Antibody Fv against a glutaredoxin: notes on an acidic helical site

The site poses a mixed chemical problem. Its helices show aromatic and other nonpolar side chains beside a run of acidic ones, with a lone lysine at one side. A binder has to bury greasy surface and also answer negative charge, because a carboxylate left without a partner is costly to cover. The target is a glutaredoxin from Gammaproteobacteria, one of a family of small proteins that use glutathione to reduce disulfides. Every structure and every verdict on binding below is computed, and none is measured.

Target sequence: MSDKVKITMYASEYCSYCMAARMLLKKKGVDYDEVLVTDDPALREEMERRSNRTSVPQIFIADQAIGGFDELYELEESGELDRILNQQQDITSN
Starting binder, heavy chain (VH) then light chain (VL): VH: EVQLQQSGAELVKPGASVKLSCTASGFSSEIKSFHWVKQRPEKGLEWIGRIILEFGIAKYDPKFQDKATITADTSSNTAYLQLSSLTSEDTAVYYCAGVATGTLQYWGQGTTLTVSS VL: DIQMTQSPASLSASVGETVTITCRASGNINNLLAWYQQKQGKSPQLLVYNANTLADGVPSRFSGSGSGTQYSLKINSLQPEDFGSYYCQHYKLTPWTFGGGTKLEIK

The predicted pose of the binder on its target:
Amino acid sequence: MSDKVKITMYASEYCSYCMAARMLLKKKGVDYDEVLVTDDPALREEMERRSNRTSVPQIFIADQAIGGFDELYELEESGELDRILNQQQDITSN
Amino acid sequence: EVQLQQSGAELVKPGASVKLSCTASGFSSEIKSFHWVKQRPEKGLEWIGRIILEFGIAKYDPKFQDKATITADTSSNTAYLQLSSLTSEDTAVYYCAGVATGTLQYWGQGTTLTVSS
Amino acid sequence: DIQMTQSPASLSASVGETVTITCRASGNINNLLAWYQQKQGKSPQLLVYNANTLADGVPSRFSGSGSGTQYSLKINSLQPEDFGSYYCQHYKLTPWTFGGGTKLEIK
Repeated sequence: MSDKVKITMYASEYCSYCMAARMLLKKKGVDYDEVLVTDDPALREEMERRSNRTSVPQIFIADQAIGGFDELYELEESGELDRILNQQQDITSN
Repeated sequence: EVQLQQSGAELVKPGASVKLSCTASGFSSEIKSFHWVKQRPEKGLEWIGRIILEFGIAKYDPKFQDKATITADTSSNTAYLQLSSLTSEDTAVYYCAGVATGTLQYWGQGTTLTVSS
Repeated sequence: DIQMTQSPASLSASVGETVTITCRASGNINNLLAWYQQKQGKSPQLLVYNANTLADGVPSRFSGSGSGTQYSLKINSLQPEDFGSYYCQHYKLTPWTFGGGTKLEIK
């Protein structure tokens, strides 16, 4: 089985930007770990520490901070997201 | 074959608000986002912001954050630009543009806004 | 934010000449650069995207080049219909920004 790039998203259940990020990642056909920070101070502190941001969503690809939905969408629109995802897959498939 | 039709010219007084519209027709379902661009002769082209149709999410250049509101009605393929607290600096031609892939591929005809005391 | 510096601001040339317009980005834009033509009284029209890809219907006498922070639009064998204004624009990240424009006039 091929290795997949590690993607983590800190989110809440009903945030509209989180819903948009979920839809985008699903359309890309990638798996990701969702960390729900709703009513969980420890997970919210973890998100804030890793991202230096207080808002959801916060997305990490290969442990690199991408930012929220706007930043993810910019990468998708530019084609850079495909390159990041494919570059990681190319490395691991060999 | 995608066409963007903008609303007609506006003459308004300082302090008022105005709402400009832009409707896509043709094979308009390929448009992913609508963008608004301001043009004054001495300032060239200025990107105001965009709205992503699928998500209804707008983003603005910080210079326009407190001036402009971009909305859309996906059922009619129409985007709107609302400008508030108008001044003479808002006198310009306003273009809408559609992005299907990459960048500003389709352009409306422009709407002239004149703010006159 | 990334700013675009476009030169020259104006340019006079004769039909049949070859001209080059340049843009410099204040940061790397990874070829996410477009060129637009705007004729007097008309909307902008996309000429080139991704730095070097011609938009549909654009004559082959237009070409784009560059990488990183330095980009150019070249127009070979100018035709009467090529006179007007030209703008570069990056779309690497928001806000998107345009160059100051180049007015291409007949000599």

Numbering runs sequentially along each chain as shown. In the starting model the second heavy-chain loop, CDR-H2, does much of the work. Heavy-chain Arg50 forms a salt bridge with target Asp70, and heavy-chain Glu54 forms one with target Lys27. Heavy-chain Ile52, Phe55 and Ile57 cover a nonpolar patch that includes target Tyr17, Ala20, Met23, Phe69 and Tyr73. The light chain meets the acidic stretch: Leu32 lies against target Ser78, Trp96 against target Glu77, and Thr94 hydrogen-bonds to target Glu74, in part through its own backbone. This design is the first reference, and each mutant is compared with the reference of the moment.

1. The first mutant carries heavy-chain Arg50 to Gly, in CDR-H2. Its predicted affinity class is severely compromised, and the reference stays. Arg50 pairs with target Asp70 in the reference; with Gly50 the model finds no dependable placement at the site. Glycine has no side chain and no charge, so Asp70 probably loses its partner.

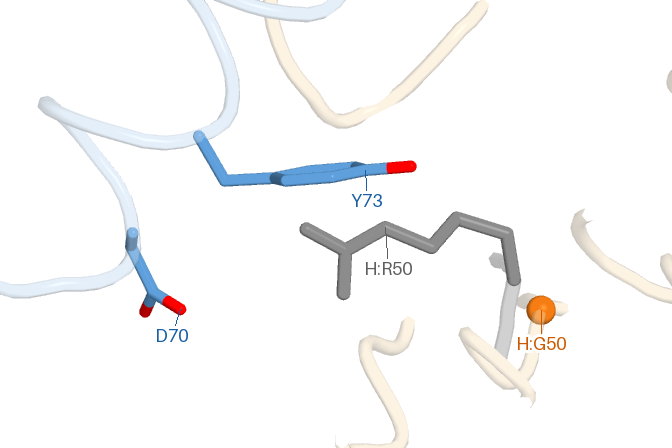
Heavy-chain Arg50 to Gly near target Asp70 and Tyr73, with the old side chain gray, the new one orange and the target's residues blue. Dashes in these pictures mark polar contacts in a single prediction; the text goes by what most predictions agree on, which may be fewer bonds.

2. The next mutation is heavy-chain Thr101 to Lys, in CDR-H3. Carrying it, the binder forms a predicted interaction with the target that is stronger than the reference's, and the mutant becomes the new reference. Neither Thr101 nor Lys101 holds a steady contact with the target, so the contacts do not explain the gain. A general attraction between the added positive charge and this acidic surface is possible.

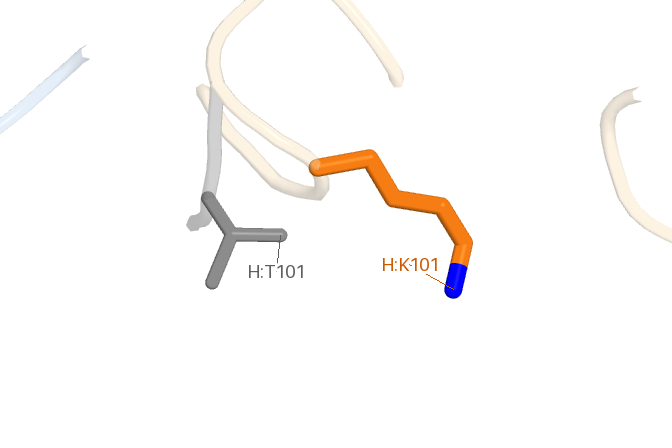
Heavy-chain Thr101 to Lys, with the old binder laid onto the new pose; no target residue is close enough to be drawn.

3. Light-chain Leu93 to Ala trims a side chain in CDR-L3. With this mutation, predicted binding comes out stronger than for the reference, and Ala93 is carried forward. Leu93 only grazes target Glu74, and Ala93 does the same. Leucine's nonpolar bulk probably gains little beside a charged carboxylate, so a smaller residue may suit the spot better.

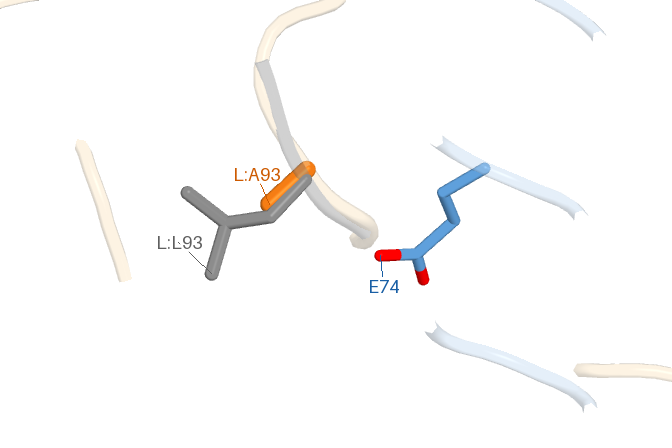
Light-chain Leu93 to Ala near target Glu74.

4. This mutant pairs heavy-chain Gly56 to Leu, in CDR-H2, with light-chain Trp96 to Tyr, in CDR-L3. The sequence containing both is predicted to bind the target more loosely, and the reference stays. Position 56 has no steady contact before or after. Trp96 lies against target Glu77, whereas Tyr96 rests on target Glu74 and hydrogen-bonds to Glu77. Meanwhile heavy-chain Arg50 loses its salt bridge with target Asp70, and heavy-chain Lys59 moves its own from Glu74 to Asp70. The lost arginine pairing may be the cost, but the pair does not show which mutation is responsible.

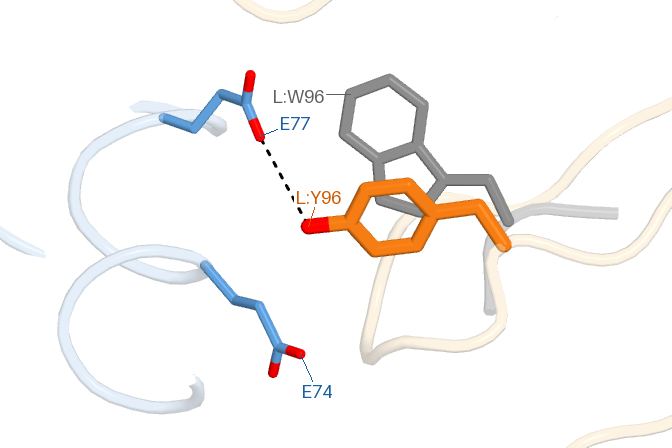
Light-chain Trp96 to Tyr near target Glu74 and Glu77.

5. Light-chain Leu32 to Val shortens a nonpolar side chain in CDR-L1. Applied to this binder, it is predicted to be detrimental to binding the target, and Leu32 stays. Leu32 lies against target Ser78 and Glu80, while Val32 keeps only Glu80. Light-chain Lys92 gains a salt bridge with Glu80, and heavy-chain Lys59 gains one with Asp70, yet neither rescues the result. Valine's smaller nonpolar surface probably covers this edge less well.

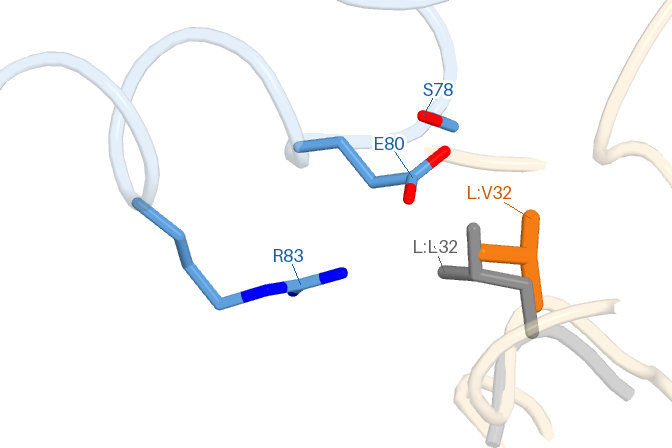
Light-chain Leu32 to Val near target Ser78, Glu80 and Arg83.

6. Heavy-chain Ile52 to Gln places a polar amide in the middle of CDR-H2. The predicted interface is likely far worse than the reference's, and the mutation is dropped. Ile52 sits against target Phe69 and Tyr73; for Gln52 the model offers no pose that can be trusted. An amide is a poor match for two aromatic rings, which probably favor a nonpolar neighbor.

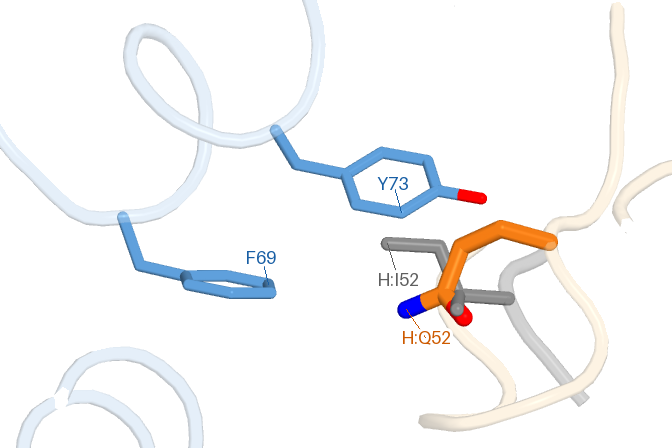
Heavy-chain Ile52 to Gln near target Phe69 and Tyr73.

7. Two conservative changes in CDR-H2 come together here: heavy-chain Arg50 to Lys and heavy-chain Ile57 to Leu. The predicted affinity class is severely compromised, and the reference is kept. Arg50 pairs with target Asp70, and Ile57 lies against target Tyr17 and Phe69; the mutant has no reliable pose from which to read new contacts. Charge survives at 50 and nonpolar character at 57, so side-chain size or shape may matter at one or both positions. The pair cannot say which.

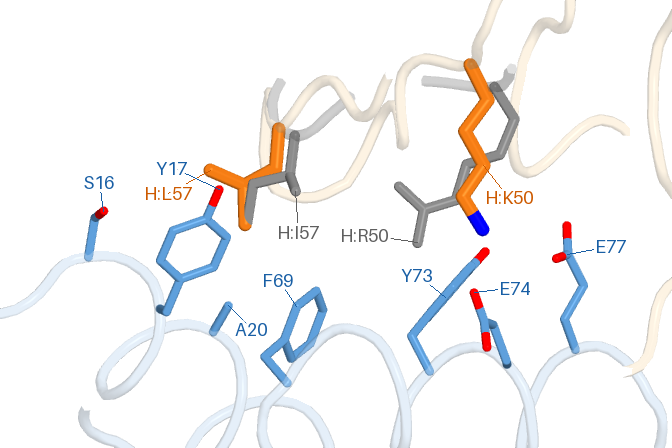
Heavy-chain Arg50 to Lys and Ile57 to Leu near target residues including Tyr17, Phe69 and Tyr73.

8. Heavy-chain Ala100 to Gly, in CDR-H3, joins light-chain Trp96 to Tyr, seen earlier with a different partner. Carrying both, the binder forms a predicted interaction that is stronger than the reference's, and both are carried forward. Position 100 has no steady contact in either version. Trp96 lies against target Glu77, while Tyr96 makes only slight contact with Glu74 and Glu77. Heavy-chain Lys59 shifts its salt bridge from Glu74 to Asp70. This may help by setting more positive charge against Asp70, but the credit cannot be divided between the two mutations.

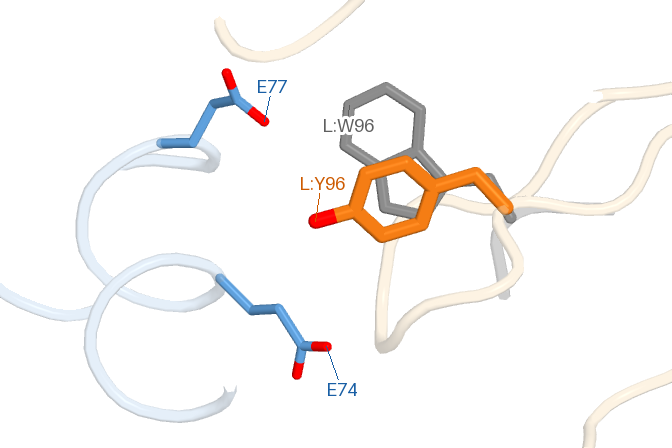
Light-chain Trp96 to Tyr near target Glu74 and Glu77.

9. Light-chain Leu32 to Val returns, now on the new reference. With it, predicted binding comes out weaker than for the reference, and Leu32 remains. Leu32 touches target Ser78 and Glu80, and Val32 again keeps only Glu80. Light-chain Lys92 once more gains a salt bridge with Glu80 without making up the difference. The smaller nonpolar side chain remains the likeliest reason.

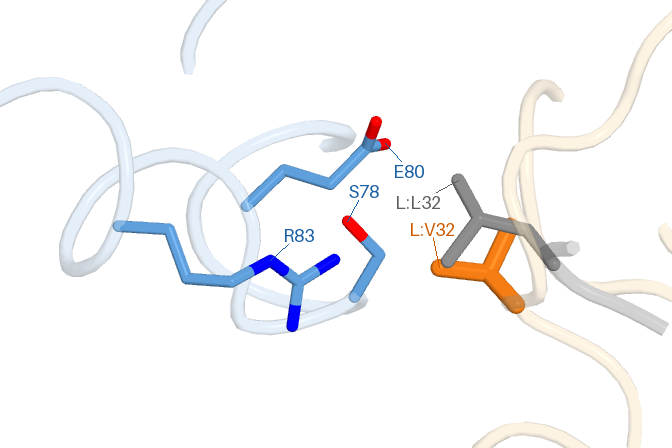
Light-chain Leu32 to Val near target Ser78, Glu80 and Arg83.

10. Heavy-chain Ser33 to Trp puts a large aromatic group in CDR-H1. The sequence containing it is predicted to bind the target much more loosely, and the mutant is set aside. Ser33 hydrogen-bonds to target Glu77; with Trp33 the model no longer settles on a credible pose. The indole is probably too bulky for a place that holds a small polar residue.

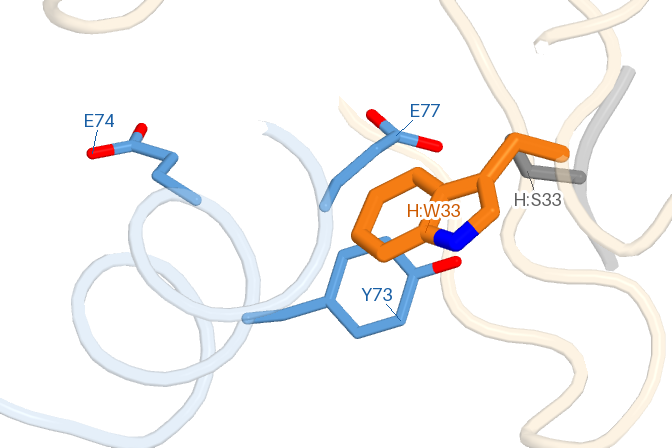
Heavy-chain Ser33 to Trp, with the mutant laid onto the earlier design's pose, near target Tyr73, Glu74 and Glu77.

11. Heavy-chain Ile31 to Val is a small trim in CDR-H1. Applied to this binder, it is predicted to be neutral for binding the target, so the reference does not change. Neither Ile31 nor Val31 has a steady contact with the target. Swapping one nonpolar residue for a slightly smaller one, away from the interface, would be expected to matter little.

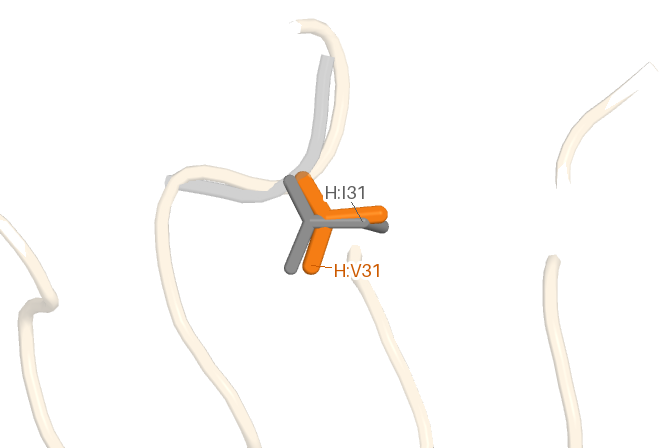
Heavy-chain Ile31 to Val; no target residue is close enough to be drawn.

12. Here heavy-chain Leu104 to Met, in CDR-H3, accompanies light-chain Leu32 to Val. The predicted interface is likely worse than the reference's, and neither mutation is kept. Position 104 has no steady contact before or after. Val32 this time holds both target Ser78 and Glu80, as Leu32 does. Light-chain Lys92 gains a salt bridge with Glu80 and light-chain Tyr96 a hydrogen bond to Glu77, but heavy-chain Arg50 loses its pairing with Asp70. That loss may outweigh the gains, though the pair does not reveal its source.

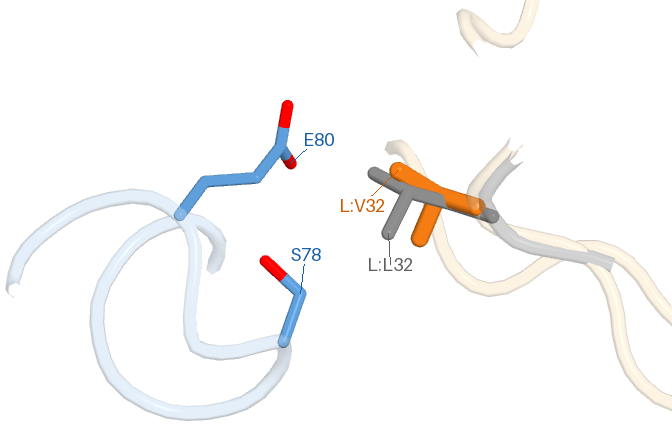
Light-chain Leu32 to Val near target Ser78 and Glu80.

13. Heavy-chain Thr103 to Gly removes a side chain from CDR-H3. The predicted affinity class is compromised, and Thr103 stays. Neither residue holds a steady contact with the target, and light-chain Tyr96 even gains a hydrogen bond to target Glu77. The contacts therefore do not account for the loss.

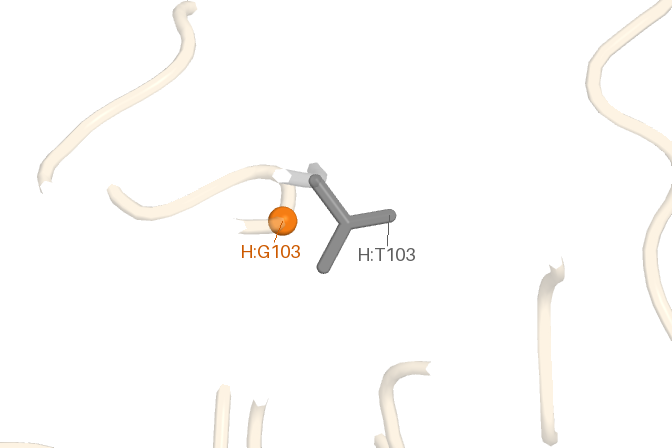
Heavy-chain Thr103 to Gly; no target residue is close enough to be drawn.

14. Heavy-chain Glu30 to Ser takes a negative charge out of CDR-H1. Carrying it, the binder forms a predicted interaction that matches the reference's, and the reference stands. Neither Glu30 nor Ser30 has a steady contact with the target. At this distance the charge probably has little influence.

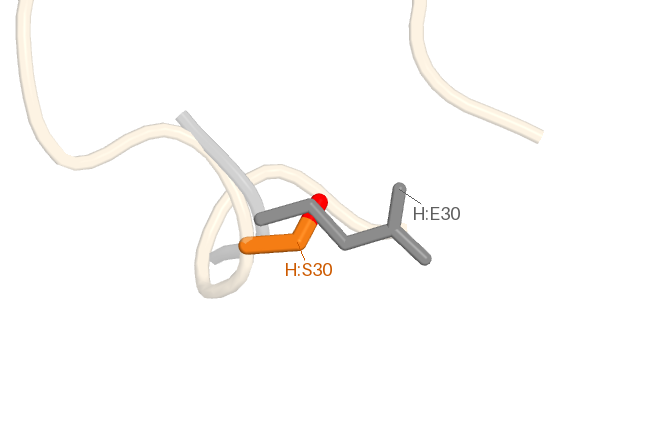
Heavy-chain Glu30 to Ser; no target residue is close enough to be drawn.

15. Heavy-chain Glu54 to Asp, in CDR-H2, is combined with heavy-chain Val99 to His, in CDR-H3. With both, predicted binding comes out weaker than for the reference, and neither is adopted. Asp54 keeps the salt bridge with target Lys27. Val99 lies against target Glu77; His99 does too, and its side chain adds a hydrogen bond to Glu77's backbone. Heavy-chain Phe55 also reaches target Leu24 and Tyr73. However, heavy-chain Arg50 exchanges its salt bridge with Asp70 for one with Glu77, which may leave Asp70 less well answered. The two mutations cannot be separated.

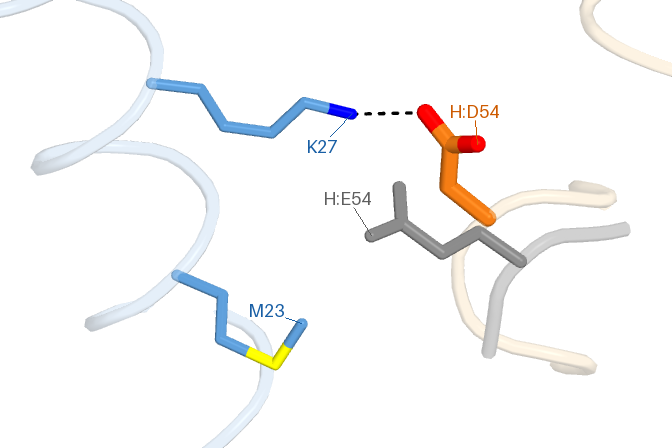
Heavy-chain Glu54 to Asp near target Met23 and Lys27.

16. Heavy-chain Phe55 to Leu, in CDR-H2, comes with light-chain Asn30 to Leu, in CDR-L1. The sequence containing both is predicted to bind the target much more loosely, and the reference stays. Leu55 still covers target Ala20, Met23 and Phe69, as Phe55 does. Asn30 hydrogen-bonds to target Glu80, whereas Leu30 has no steady contact. Heavy-chain Arg50 gives up its salt bridge with Asp70 and lies against Tyr73 instead. Lost polar and charged pairings probably contribute, but the share owed to each mutation is unknown.

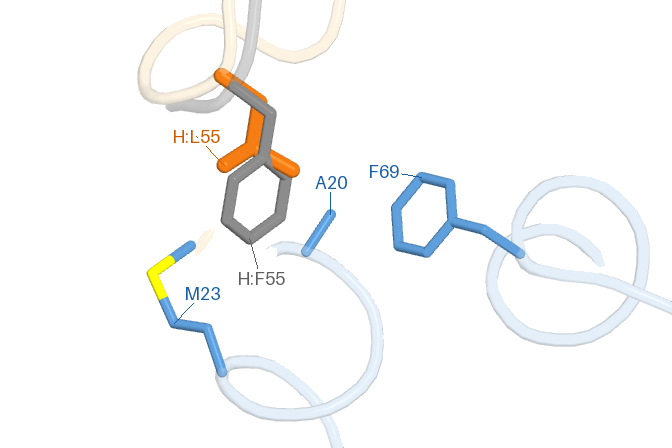
Heavy-chain Phe55 to Leu near target Ala20, Met23 and Phe69.

17. Heavy-chain His35 to Arg, in CDR-H1, is joined by heavy-chain Gly102 to Val, in CDR-H3. Applied to this binder, the pair is predicted to be detrimental to binding the target, and the reference is retained. His35 hydrogen-bonds to target Glu77, while Arg35 forms a salt bridge with it. Gly102 just reaches Glu77 and Ser78; Val102 forms a backbone-to-backbone hydrogen bond with Glu77. Light-chain Tyr96 also gains contact with Glu74 and a hydrogen bond to Glu77. These apparent gains do not explain the weaker prediction.

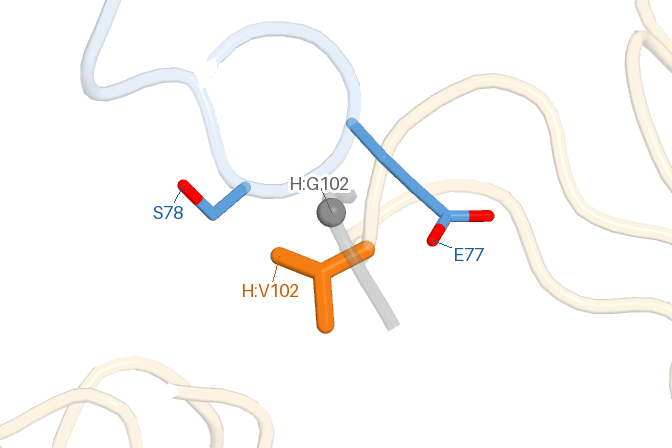
Heavy-chain Gly102 to Val near target Glu77 and Ser78.

The best design overall is the reference from the eighth mutant. It carries heavy-chain Thr101 to Lys and Ala100 to Gly, with light-chain Leu93 to Ala and Trp96 to Tyr, and its predicted binding is far better than the starting design's.

Final binder, heavy chain then light chain: VH: EVQLQQSGAELVKPGASVKLSCTASGFSSEIKSFHWVKQRPEKGLEWIGRIILEFGIAKYDPKFQDKATITADTSSNTAYLQLSSLTSEDTAVYYCAGVGKGTLQYWGQGTTLTVSS VL: DIQMTQSPASLSASVGETVTITCRASGNINNLLAWYQQKQGKSPQLLVYNANTLADGVPSRFSGSGSGTQYSLKINSLQPEDFGSYYCQHYKATPYTFGGGTKLEIK

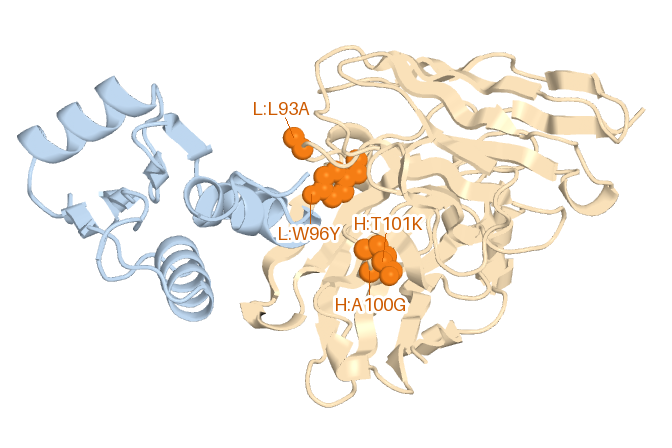
The whole final complex, with the target pale blue, the binder pale orange and the side chains that differ from the start shown as orange spheres.

What this target wants, as far as the predictions show, is a nonpolar core framed by matched charges. In CDR-H2, they favor arginine at heavy-chain 50, facing target Asp70. Glycine fails there alone; lysine fails too, but only alongside a change at 57. Heavy-chain 52 calls for a nonpolar side chain against target Phe69 and Tyr73, and glutamine is one to avoid. Isoleucine at 57 and phenylalanine at 55 are the safer choices, though their replacements were tried only in pairs. An acid at 54 suits target Lys27; aspartate keeps the salt bridge, but its paired mutant is weaker.

Around target Glu77, the predictions favor a small polar residue at heavy-chain 33 and disfavor tryptophan. Histidine at 35 and glycine at 102 are best left together, since their joint replacement loses ground despite new contacts. On the light chain, leucine at 32 is preferred to valine in every comparison, twice with no other change. Asparagine at 30 offers target Glu80 a polar partner, although its loss was tested only together with the change at heavy-chain 55. Thr94, which holds target Glu74, was never varied.

Away from direct contact, lysine at heavy-chain 101 and alanine at light-chain 93 are each favored on their own. Tyrosine at light-chain 96 is favored only together with glycine at heavy-chain 100. Threonine at heavy-chain 103 is worth keeping, while 30 and 31 tolerate the changes tried. The broadest caution is that an added contact does not guarantee a better prediction, least of all when Arg50 loses its hold on Asp70.